Interviewer: The target is a DUF1579 domain-containing protein from Mesorhizobium: MLVRLYLGAVLVALSLAQPAHAAEPRFFVSMAGKWSGKGSFRINTKASPVSVSCSFTAKSGDAFLTLDGNCRGLILISRSIGVRLKTDGQRYSGTYIGSRTGPAALSGRRKGQALNLAIRWAKLVNGDRDAEMRVEKIGTNAMRIVTIDKDLPSGKSVVTAQIDLKRN

The starting nanobody, numbered sequentially along its chain, is: QWQLVESGGGLVQAGGSLRLSCTASGFTVSSYINAWYRQTAGNEREWVAFIFPSGSTKYAKSVKGRFTISRDNAKNTVYLQMNSLKPEDTAVYYCATVDDTPPVPFGLHWGQGTPVTVSS

Designer: Every structure and outcome here is a prediction, with no binding measurements behind it.

Interviewer: What does V104L do in the binder's CDR3?

Designer: Predicted affinity decreases. Valine rests against target F41, R42 and I43, and with leucine the binder has no reliable placement. The longer side chain may not fit the loop as it sits in this template.

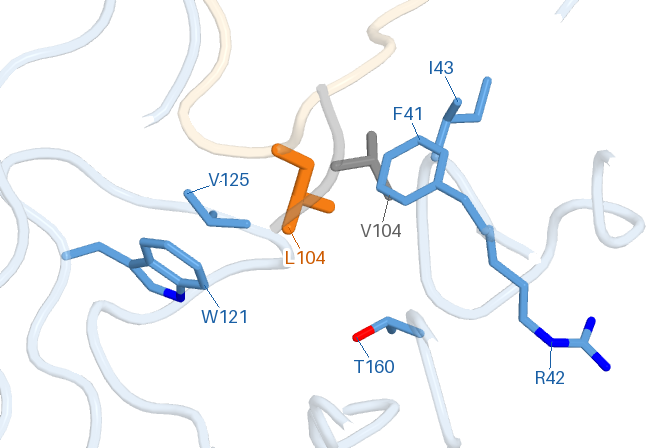
V104L near target F41, R42 and I43, with the old side chain gray, the new one orange and target residues blue. Throughout, dashed lines are the polar contacts of just the one model drawn; the text counts only contacts that most of the models share.

Interviewer: And F50L, in CDR2?

Designer: It is predicted to be deleterious. Phenylalanine lies against target L76 and I77, while the leucine variant's position is uncertain. Both are hydrophobic, so the ring's broad face may be what matters.

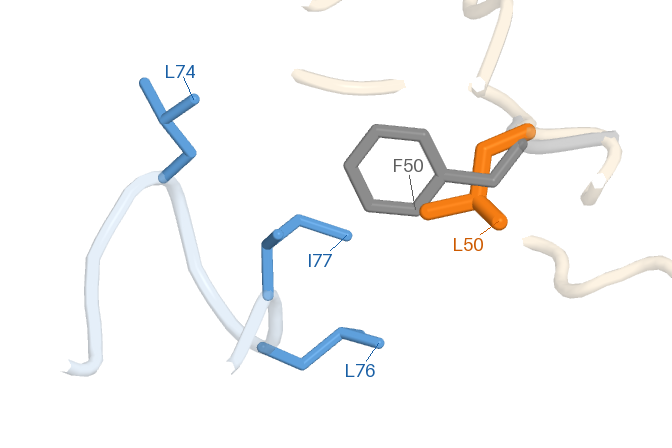
F50L laid onto the template's pose, beside target L74, L76 and I77.

Interviewer: What about L108Y, in CDR3?

Designer: That lowers predicted affinity. Leucine makes a nonpolar contact with target L74, and tyrosine yields no convincing complex, perhaps because its ring is too bulky. The starting design remains the template.

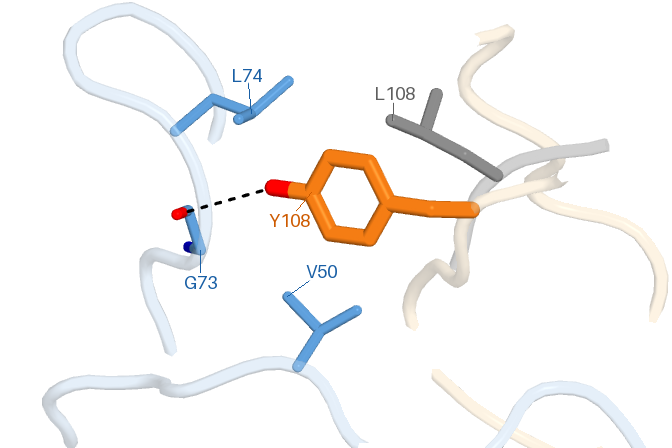
L108Y with target V50, G73 and L74.

Interviewer: How does P105G fare in the same loop?

Designer: Predicted affinity increases, and this variant becomes the template. Proline touches target F41, R79 and I81; glycine instead makes a backbone hydrogen bond to R79. Binder D99 gains one to R79 too, and binder T101 reaches target F41 and I43, although the losses include binder D100's salt bridge to R79. Removing proline's rigid ring probably lets the loop settle differently.

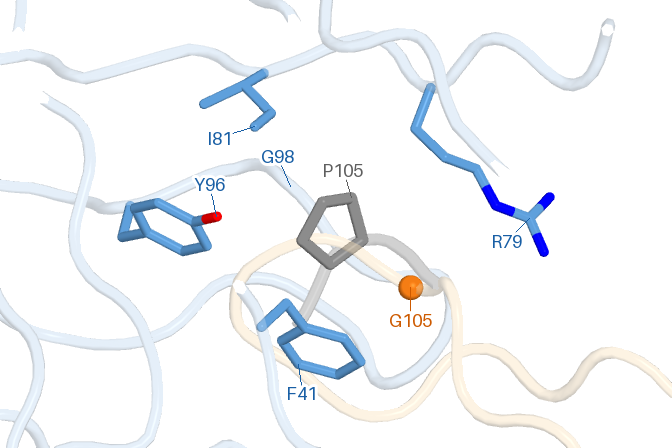
P105G with target F41, R79 and I81.

Interviewer: What happens with its neighbour, F106L?

Designer: The change is predicted to be beneficial and is carried forward. Leucine keeps target R72, L74, I77 and R79 but gives up the ring's contacts with F41, V52, C71 and G73. Binder P103 now meets target Y96, and binder D99 trades its bond to R79 for contact with target I43. A smaller side chain may help the rest of the loop seat itself.

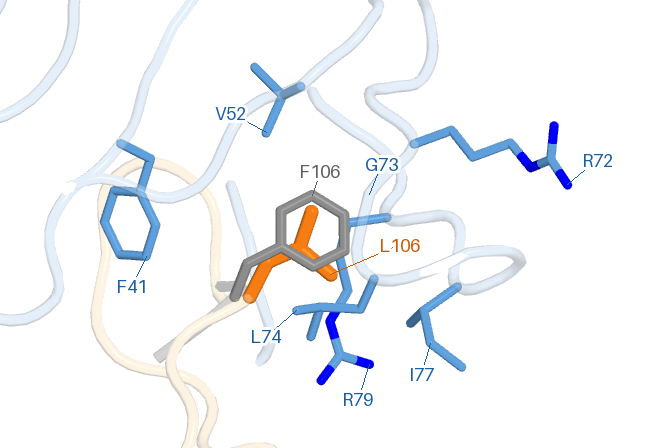
F106L among target F41, V52, L74, I77 and R79.

Interviewer: And L106A at that position?

Designer: Predicted affinity decreases sharply, with no dependable binding mode. Alanine is probably too short to fill the space leucine occupies against target L74, I77 and R79.

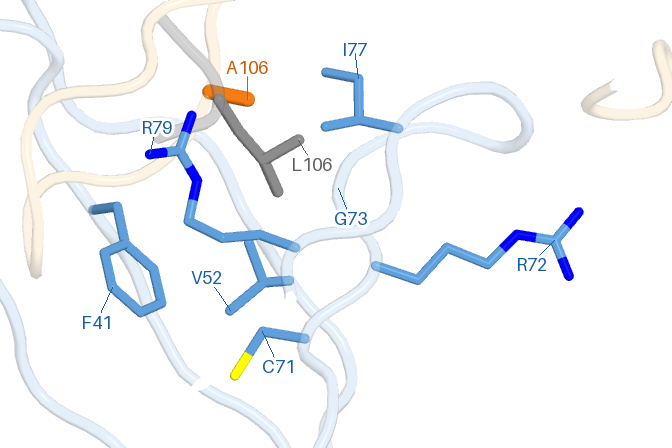
L106A with target R72, I77 and R79.

Interviewer: What does I33W do in CDR1?

Designer: It is predicted to be strongly deleterious. Isoleucine sits against target I77, whereas the tryptophan variant cannot be placed with confidence. The large indole may crowd a snug aliphatic contact.

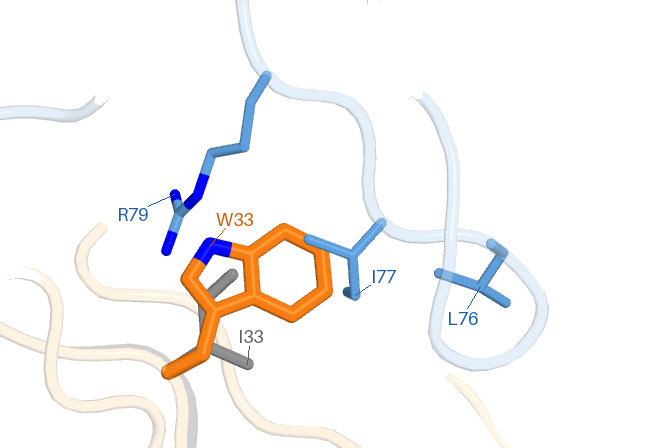
I33W laid onto the template's pose, near target L76, I77 and R79.

Interviewer: And S31Y, also in CDR1?

Designer: Predicted affinity falls. Serine's backbone hydrogen bond to target R100 disappears, and tyrosine finds no lasting partner. Binder F50 also loses target L76, and binder L106 loses target L74, suggesting that the added bulk disturbs packing farther away.

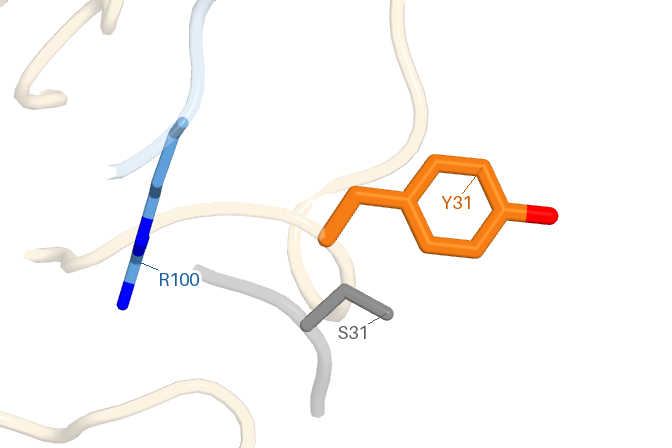
S31Y beside target R100.

Interviewer: How does V104L behave on the present template?

Designer: Here predicted affinity increases, and the change is kept. Valine now contacts target F41 and C71; leucine retains both and adds V52 and I81, while binder L106 gains F41. The same change is predicted to hurt the starting design, so P105G/F106L appears to have moved this position toward a hydrophobic patch with room for leucine.

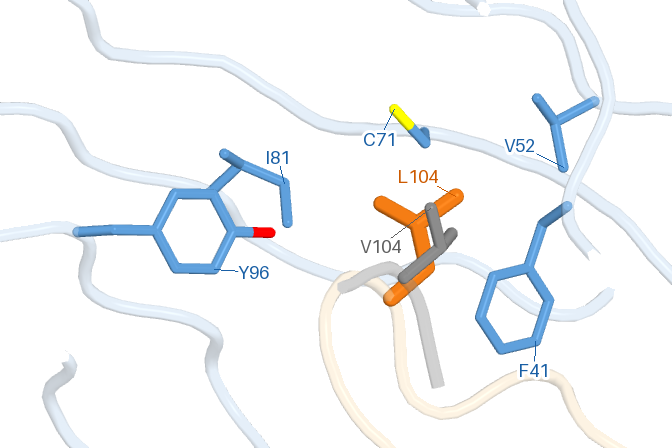
V104L among target F41, V52, C71 and I81.

Interviewer: What about D99N, in CDR3?

Designer: There is a large decrease in predicted affinity. Aspartate and asparagine both touch target I43, so the contacts do not explain it. The lost negative charge is one possible cause.

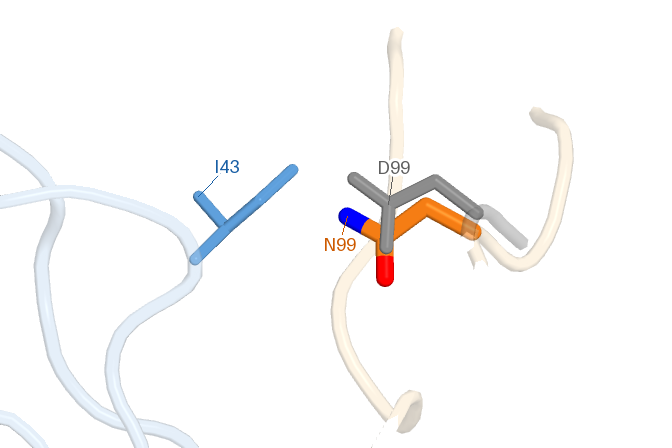
D99N beside target I43.

Interviewer: What does L106A do with leucine now at binder position 104?

Designer: It is again predicted to be strongly deleterious. Binder L106 lies against target F41, L74, I77 and R79, and alanine leaves the complex poorly defined. The larger residue at 104 apparently cannot compensate.

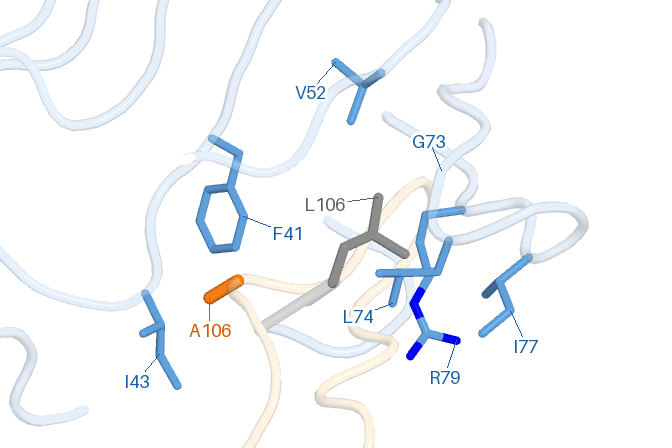
L106A laid onto the template's pose, with target F41, L74, I77 and R79.

Interviewer: And P103M, in the same loop?

Designer: Predicted affinity drops steeply. Proline nestles among target F41, Y96, W121 and A161, with a backbone hydrogen bond to Y96. Methionine gives no trustworthy arrangement. Proline's compact ring probably both suits these aromatic neighbours and holds the backbone in position.

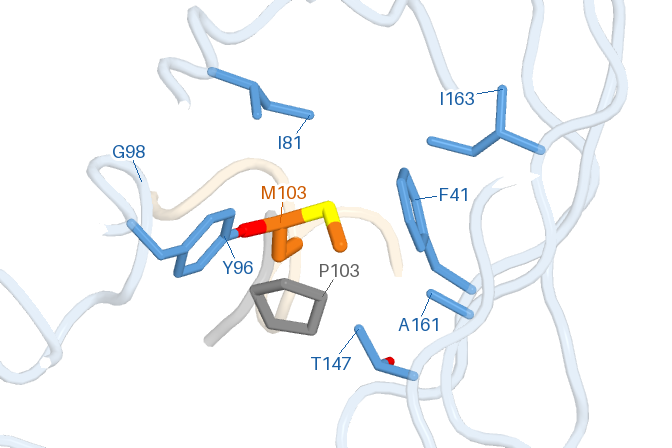
P103M with target F41, Y96, T147 and A161.

Interviewer: How does S31T fare in CDR1?

Designer: It is predicted to be neutral, so the template keeps serine. Threonine preserves the backbone hydrogen bond to target R100. Given the tyrosine result, a small side chain seems to be what allows that bond.

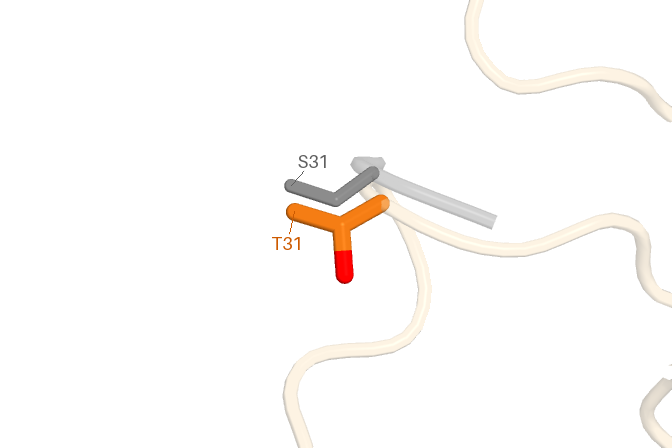
S31T, with no target residue close enough to be drawn.

Interviewer: What happens with D99G, in CDR3?

Designer: Predicted affinity decreases greatly. The contact with target I43 vanishes and the binder shifts. Binder S31 loses its bond to target R100, binder D100 its salt bridge to target K123, and binder P102 its contact with target T101. Since asparagine also does poorly, aspartate may help organize the loop through its charge.

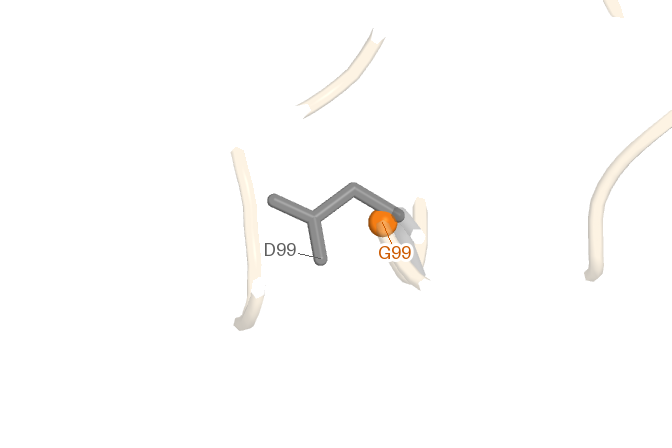
D99G with the old binder laid onto the new pose and no target residue near enough to draw.

Interviewer: And L106V?

Designer: That is predicted to be highly deleterious. Leucine's fit against target F41, L74, I77 and R79 gives way to an uncertain placement. Valine is hydrophobic too, but it is shorter and branches next to the backbone, so it probably lacks the reach.

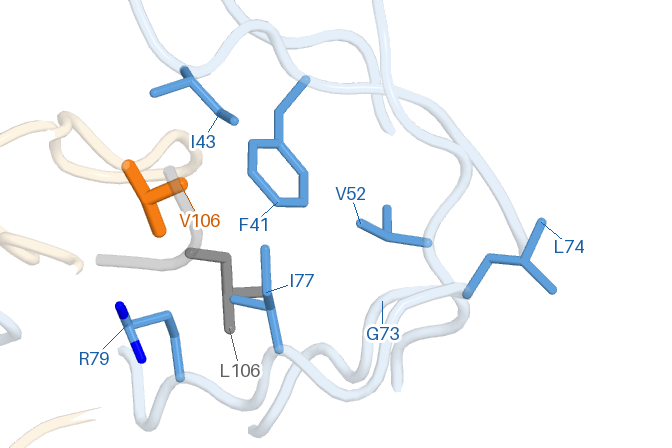
L106V with target F41, L74, I77 and R79.

Interviewer: What about F52H, in CDR2?

Designer: A large loss of predicted affinity follows. Phenylalanine covers target L76, histidine makes no persistent contact, and binder F50 loses L76 as well. A smaller, more polar ring is likely a poor partner for that leucine.

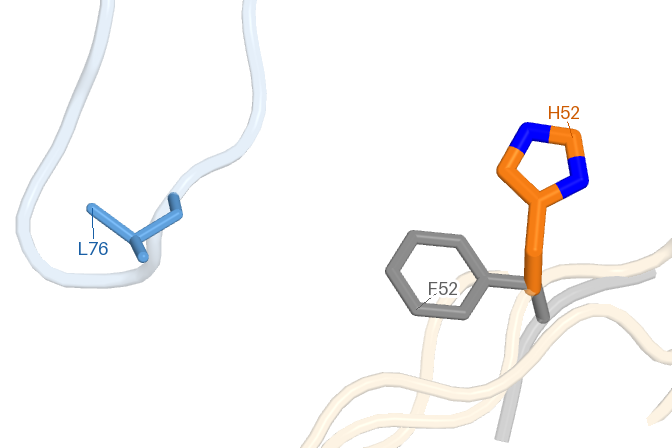
F52H beside target L76.

Interviewer: What does V98Q do in CDR3?

Designer: Predicted affinity decreases markedly. Valine touches target L74 and I77, whereas glutamine meets I75. Some contacts form elsewhere, but binder D100 loses its salt bridge to target K123, and binder P103 and L104 lose target W121 and C71, respectively. A longer, polar side chain on this nonpolar surface may displace the loop.

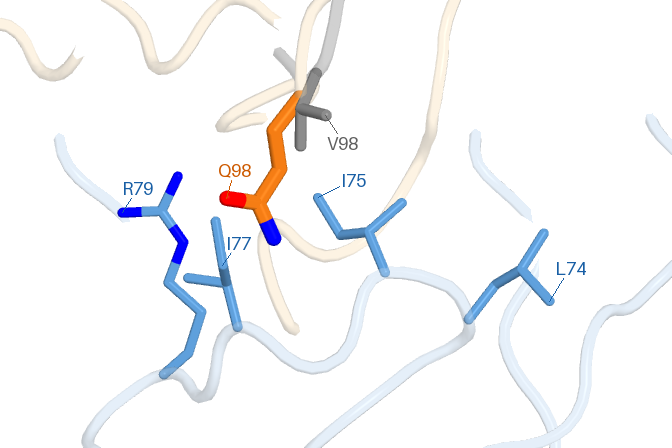
V98Q with target L74, I75 and I77.

Interviewer: And F50Y, in CDR2?

Designer: The change is predicted to be beneficial and joins the template. Tyrosine preserves the ring's contacts with target L76 and I77 and adds a hydrogen bond to the backbone of target L74. Even a hydrophobic stretch has polar backbone groups, and the hydroxyl seems well placed to use one.

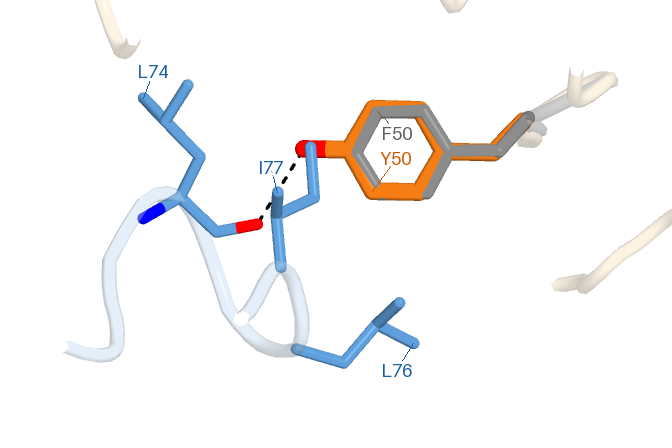
F50Y with target L74, L76 and I77.

Interviewer: Which design is best overall?

Designer: The variant carrying F50Y/V104L/P105G/F106L, whose predicted affinity is far above the start's and whose interface is modelled with confidence: QWQLVESGGGLVQAGGSLRLSCTASGFTVSSYINAWYRQTAGNEREWVAYIFPSGSTKYAKSVKGRFTISRDNAKNTVYLQMNSLKPEDTAVYYCATVDDTPPLGLGLHWGQGTPVTVSS

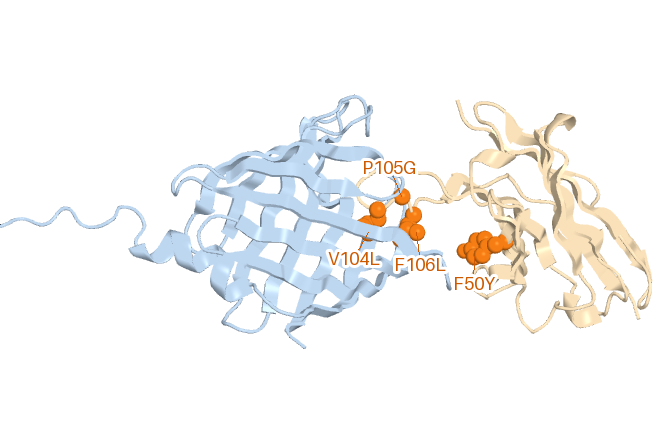
The final complex, with the target pale blue, the binder pale orange and the side chains of F50Y/V104L/P105G/F106L as orange spheres.

Interviewer: What does this target want from a binder?

Designer: The predictions favor closely fitted hydrophobic side chains in two areas. Target residues L74 to I77 take aromatic rings at binder 47, 50 and 52 and aliphatic residues at 33, 98 and 108, with tyrosine at 50 adding a hydrogen bond. Around target F41, they favor proline at binder 103 against target Y96 and W121, leucines at 104 and 106, and glycine at 105 bonding through the backbone to target R79. Leucine at 104 is favored only once its neighbours have changed. Around these, they favor a small residue at binder 31 and aspartate at 99, with binder D100 paired to target K123.

They disfavor much bulkier residues at binder 31, 33 and 108, greater polarity at 52 and 98, anything shorter than leucine at 106, removing the ring at 50, and replacing D99 or P103.